# Swapping residues in a nanobody against a Bacillales glyoxalase-family protein

The target is a glyoxalase/bleomycin resistance protein/dioxygenase from Bacillales.

Target sequence: MPKLCVISIYVSDLELAKQFYCGKLGFEVSREYDANTVSLKHEDIPIVLYQVEQPTRADYPQQAQVVLGLETDNLAGTIAELAAQGIEAIYDSPQPCPPGAYNAFRDPFGNVIELLEFSKKLSGQ

Starting nanobody, numbered sequentially along its chain: DVQLVESGGGSVQAGGSLRLSCAASGRTGSIYLMAWFRQAPGKEREFVVAIFTRDGMASYADSVKGRFTISVDNAKDTVYLQMNSLKPEDTAVYYCAALIKDEDTGSRSLYWGLGTQVTVSS

Every structure and every change in binding described here comes from computation, not measurement.

## S to T at position 59, S to D at position 107

The predicted affinity of the T59/D107 variant, set against the starting design, comes out far behind. Binder S59 in CDR2 hydrogen-bonds to target N74 and the backbone of target A76, while binder S107 makes no lasting contact. The variant cannot be placed reliably on the target. Threonine's extra methyl may crowd a tight site, but the new charge could also contribute.

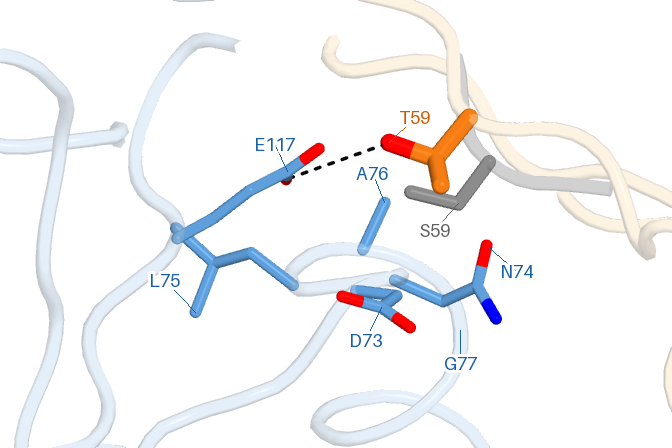
S to T at position 59, with the old side chain gray, the new one orange and target residues, including N74 and A76, blue. In every panel, a dashed line is a polar contact in that particular model; only those that persist from model to model count as bonds in the text.

## F to Y at position 52, D to T at 55, K to R at 101, L to I at 110

With these four swaps, the binder is expected to bind more tightly. Binder Y52 keeps the ring's contacts with target A76 and P94 and adds S93, while binder T55 lets go of target P94. Binder R101 preserves the salt bridge to target D92 and also rests against that residue. Binder I110, like leucine, covers target A83 and A84.

Fuller contact along the target's loop may explain the gain, though no swap is isolated. This variant becomes the running best.

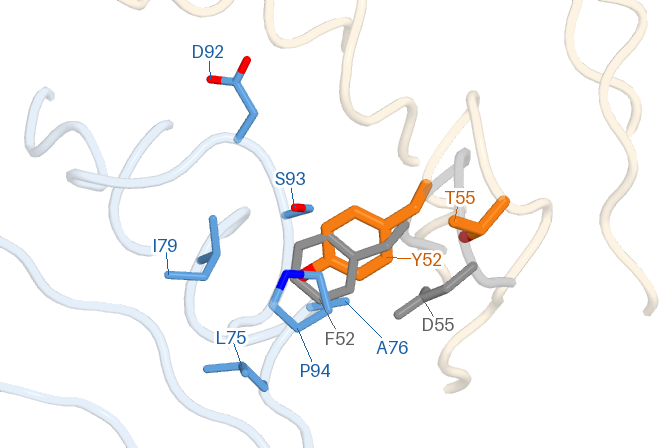
F to Y at position 52 and D to T at 55, near target A76, S93 and P94.

## M to V at position 34, A to P at position 58

Seemingly, the V34/P58 variant's modelled affinity is higher than that of the running best. Neither position steadily touches the target, before or after. Elsewhere, binder S59 regains its hydrogen bond to target N74, while binder A50 and I110 lose touch with target A76 and A84, respectively. Proline restricts the backbone and might steady CDR2, but its effect cannot be separated from valine's. Both swaps carry forward.

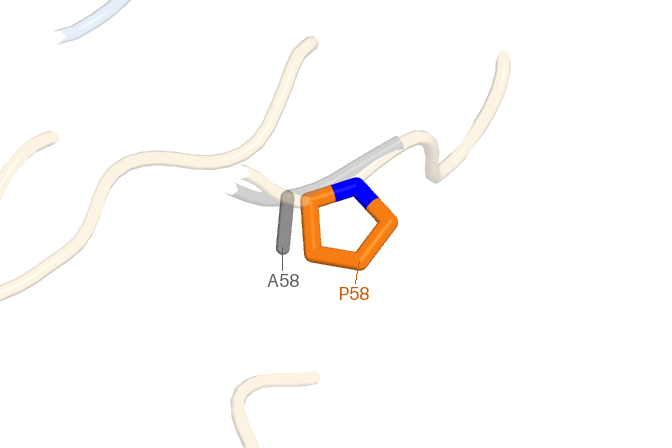
A to P at position 58, with no target residue close enough to draw.

## V to M at position 34, R to K at position 101

From what the model says, restoring M34 and K101 likely diminishes binding, so the running best stands. Binder position 34 stays out of contact. Lysine still forms the salt bridge to target D92, but lacks arginine's additional packing there. The broad, flat end of arginine may fit better, although methionine could also act indirectly.

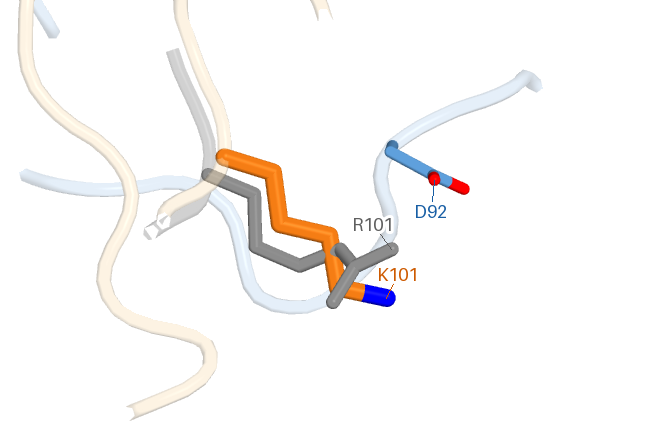
R to K at position 101, beside target D92.

## Y to F at position 32, Y to E at 52, S to A at 59, I to V at 110

Of the running best and this variant, the better predicted binder is the running best, by far. Binder F32 still meets target D92, and binder V110 still meets target A83. However, binder E52 keeps target P94 while losing A76, and binder A59 has no hydroxyl to bond with target N74. The missing ring and hydrogen bond are plausible causes.

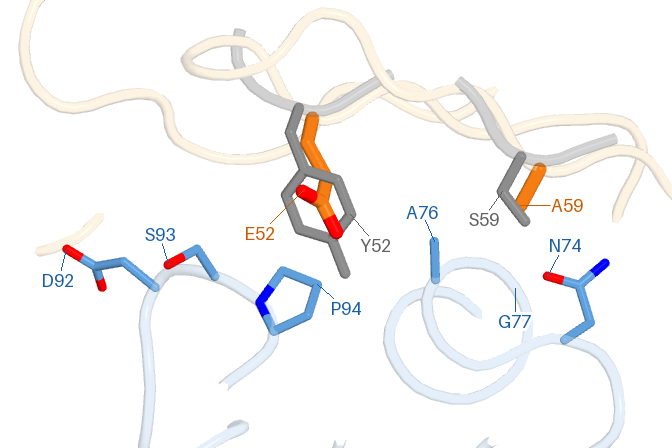
Y to E at position 52 and S to A at 59, near target N74, A76 and P94.

## Y to W at position 32, L to G at position 99

For the W32/G99 variant, predicted binding is greatly diminished. In the running best, binder Y32 lies against target D92, and binder L99 against A83 in the target's helix. The variant has no dependable modelled position. Glycine removes a hydrophobic side chain and may loosen CDR3, while tryptophan demands more room.

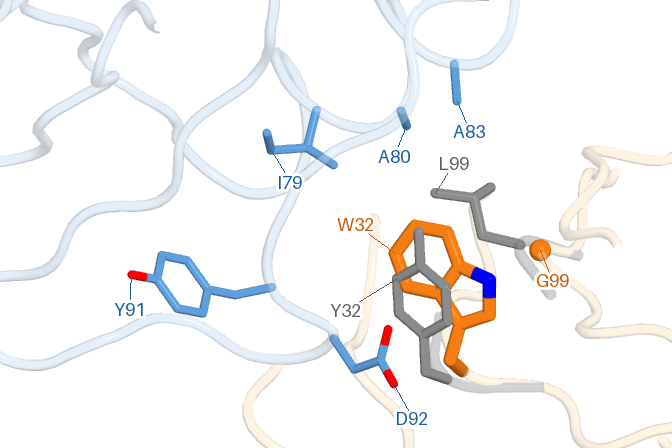
Y to W at position 32 and L to G at 99, near target A83 and D92.

## S to N at position 59, L to F at position 99

The computed affinity of the N59/F99 variant comes out far behind that of the running best. Both swaps enlarge binder side chains that already reach the target, at N74 and A83 respectively. Crowding is a reasonable guess, but the variant's placement is too uncertain to show it.

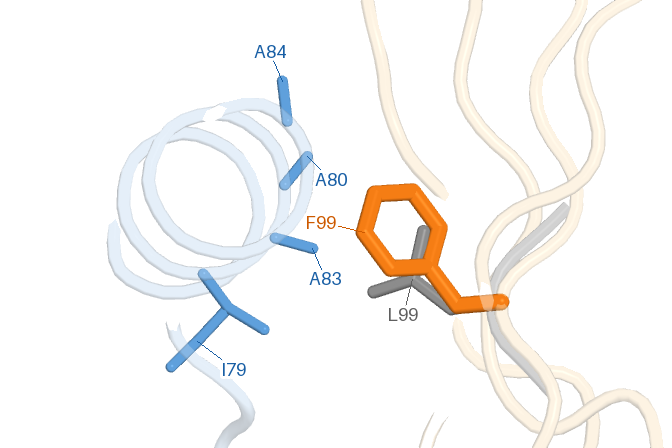
L to F at position 99, overlaid on the earlier design's pose near target A80 and A83.

## T to W at position 53, I to T at position 100

With W53 and T100, the binder is expected to bind more tightly, and this variant becomes the running best. Neither the old nor the new residues make steady target contact, though binder R108 now also leans on target A89. The swaps may adjust the binder's loops, but direct contacts do not explain the gain.

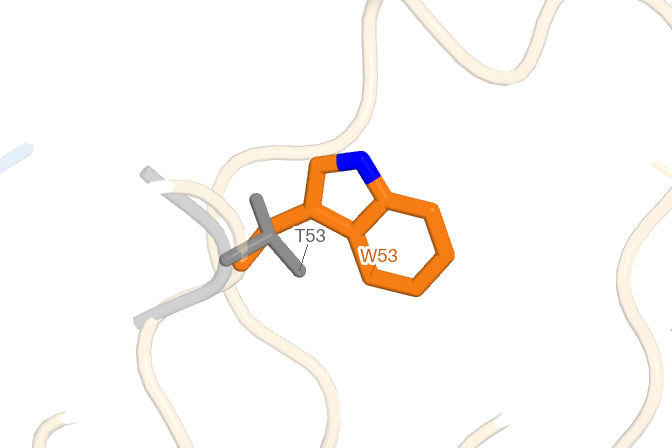
T to W at position 53, with no target residue near enough to show.

## M to E at position 57, D to V at position 104

Seemingly, the E57/V104 variant's predicted affinity is about the same as that of the running best, which stays. Binder E57 gives up methionine's contact with target P94, and position 104 remains out of contact. Target D92 loses its salt bridge with binder R101 but gains contact with binder R108. The losses may be cheap, or offset by that rearrangement.

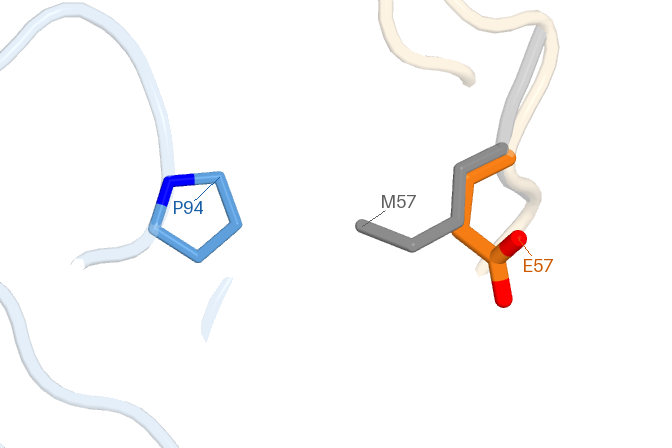
M to E at position 57, beside target P94.

## L to N at position 33, A to W at position 35

From what the model says, these CDR1 swaps likely diminish binding sharply. Binder L33 and A35 only graze the target's helix. The new N33 hydrogen-bonds to the backbone of target D92, and W35 presses against target I79, A80 and A83.

Meanwhile, binder Y52, L99 and R108 lose their packing with target A76, A83 and A89, respectively. New contacts can come at the expense of established ones, here perhaps because tryptophan wedges the surfaces apart.

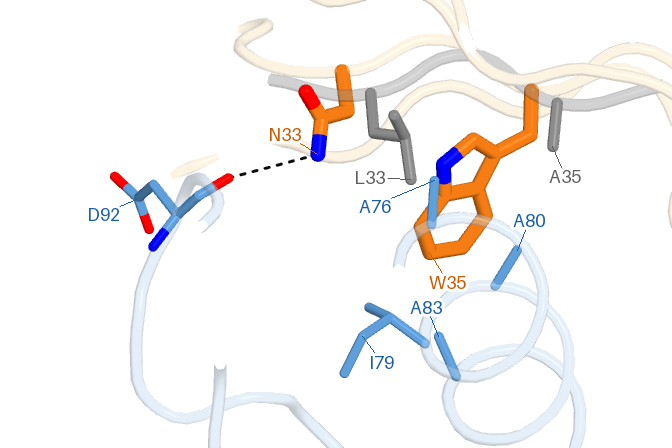
A to W at position 35 and L to N at 33, near target I79, A80, A83 and D92.

## L to W at position 99, R to D at position 108

Between the running best and the W99/D108 variant, the prediction strongly favors the running best. Binder R108 lies along target E88 and A89 and hydrogen-bonds to the backbone of A89 and I90. Aspartate is shorter, lacks arginine's hydrogen-bond donors and could repel target E88. Tryptophan also adds bulk opposite target A83. No reliable complex emerges to distinguish these explanations.

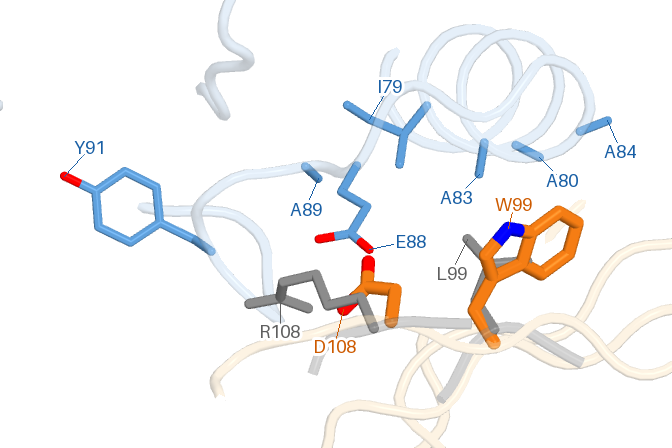
R to D at position 108 and L to W at 99, near target A83, E88 and A89.

## S to Y at position 59, L to M at position 99

In the Y59/M99 variant, computed binding is much diminished. Binder Y59 touches target N74 and A76 but loses serine's hydrogen bond. Binder M99 reaches target A80 as well as A83. The added contact apparently cannot replace a small polar group, leucine's branched shape, or both.

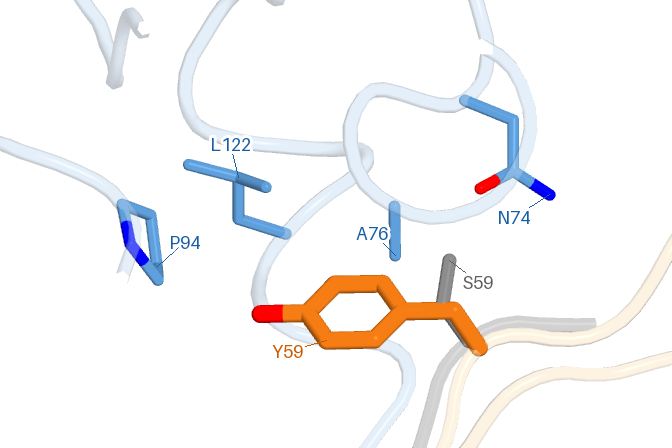
S to Y at position 59, near target N74, A76 and P94.

## Y to F at position 52, I to V at position 110

Set against the running best, the F52/V110 variant's predicted affinity comes out far behind. Binder F52 lacks the hydroxyl but retains contact with target A76 and P94. Binder I110 spans target A83 and A84 in the current running best, whereas the shorter valine reaches only A83. That loss may matter, but the contacts hardly explain so large a drop.

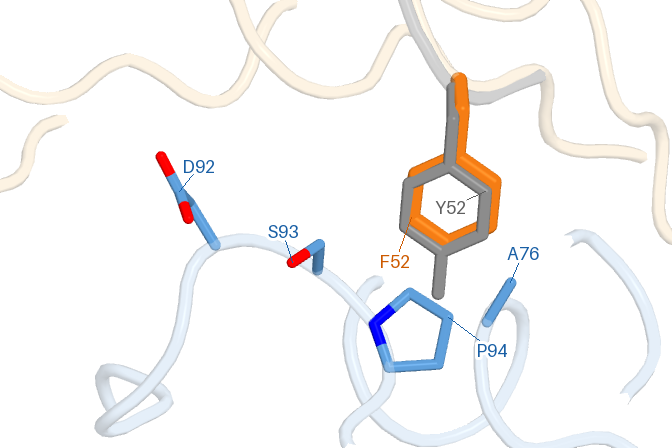
Y to F at position 52, near target A76, S93 and P94.

## Y to M at position 52, L to Y at position 99

With M52 and Y99, the binder is expected to bind far less tightly. A flexible chain replaces the ring against target A76 and P94, while a large, hydroxyl-bearing ring replaces leucine at target A83. Either could spoil the fit, and the model leaves the variant's position unresolved.

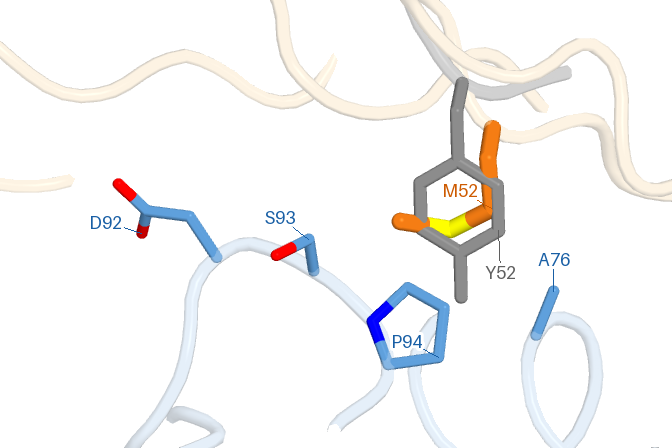
Y to M at position 52, near target A76 and P94.

## L to R at position 99, I to Q at position 110

The R99/Q110 variant's modelled affinity appears far lower than that of the running best. Binder L99 and I110 together cover target A83 and A84, whose methyl side chains offer no partner for charged or polar groups. Burying such groups there is probably costly, though the new contacts cannot be assigned reliably.

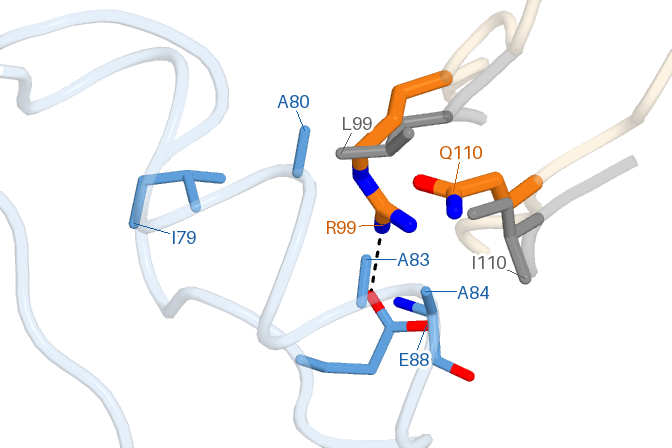
L to R at position 99 and I to Q at 110, near target A83, A84 and E88.

## Y to H at position 32, Y to R at 52, L to T at 99, R to G at 108

According to the model, these swaps likely diminish binding severely. They alter the binder's partners for target D92, A76, P94 and A83, and remove the side chain that bonds to the backbone of target A89 and I90. With all three binding loops changed and no trustworthy arrangement predicted, no single swap can be blamed.

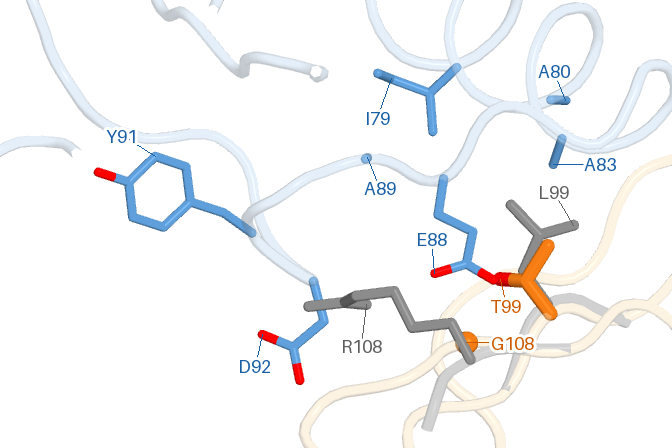
R to G at position 108 and L to T at 99, overlaid on the earlier design's pose near target A83, E88 and A89.

## Y to W at position 32, Y to F at 52, L to N at 99, R to K at 108

Of the running best and this variant, the running best is predicted to be much the better binder. Binder W32 adds target I79 and A89 to its D92 contact, and binder F52 keeps target A76 and P94. Binder K108 preserves the backbone hydrogen bonds but loses packing with target A89, while binder N99 merely brushes target I79 and A83. Poorer hydrophobic cover of the helix is one possible cause.

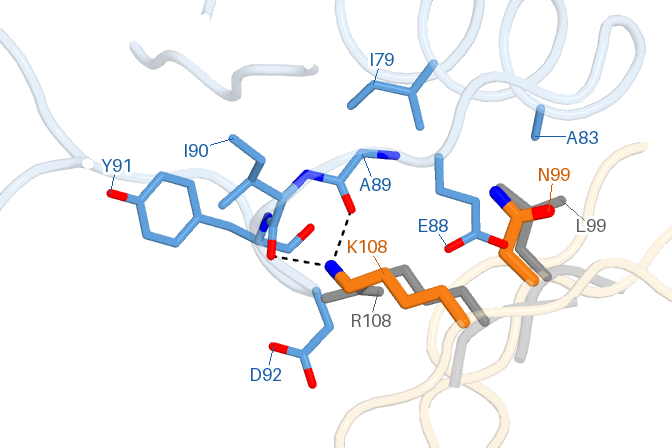
R to K at position 108 and L to N at 99, near target A83, E88, A89 and I90.

## A to S at position 35, I to Q at position 110

For the S35/Q110 variant, predicted binding is diminished. Binder S35, like alanine, only skims target A80. Binder Q110 stays against target A83 and trades packing with A84 for a hydrogen bond to its backbone. Binder R108 and W112 also lose packing with target A89 and A84, respectively. The new bond seems insufficient to repay those losses.

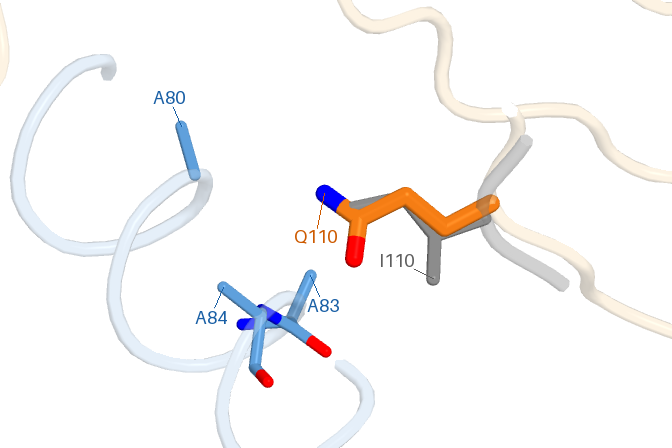
I to Q at position 110, near target A80, A83 and A84.

## The resulting design

The overall best is the variant that introduces W53 and T100, and it also carries V34, Y52, T55, P58, R101 and I110. It is predicted to bind far better than the starting nanobody, with a confidently modelled interface.

Final sequence: DVQLVESGGGSVQAGGSLRLSCAASGRTGSIYLVAWFRQAPGKEREFVVAIYWRTGMPSYADSVKGRFTISVDNAKDTVYLQMNSLKPEDTAVYYCAALTRDEDTGSRSIYWGLGTQVTVSS

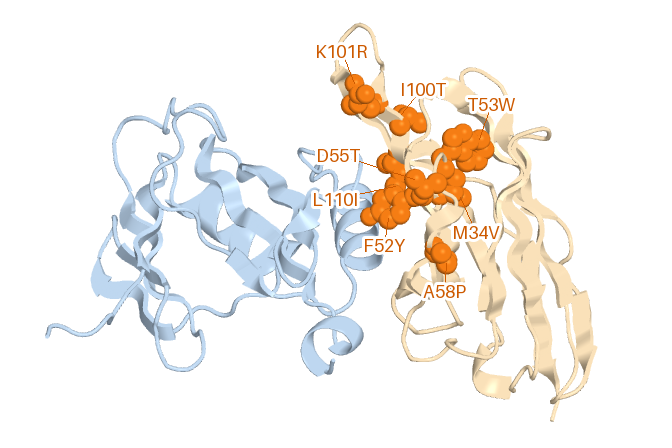
The final complex, with the target pale blue, the binder pale orange and side chains that differ from the start as orange spheres.

## What this target wants from a binder

The predictions favor fitted hydrophobic cover for the target's alanine-rich helix. Binder L99, I110 and W112 cover target A83 and A84, while framework residues F37 and F47 meet target A80 and E81. Every variant replacing binder L99 fares far worse, though each includes other swaps.

Along the target's loops, they favor binder Y52 between target A76 and P94, and a small hydrogen-bonding S59 at target N74, which also bonds to the backbone of binder Y60. Arginine suits binder position 108, reaching the backbone of target A89 and I90. Binder Y32 and R101 meet target D92, although one variant loses that salt bridge at no evident net cost.

The predictions argue against added bulk at binder positions 35, 59 and 99, polar replacements at 99 and 110, and loss of the ring at 52. Even conservative swaps can be costly at this interface, whereas two of the predicted gains come entirely from positions with no steady target contact.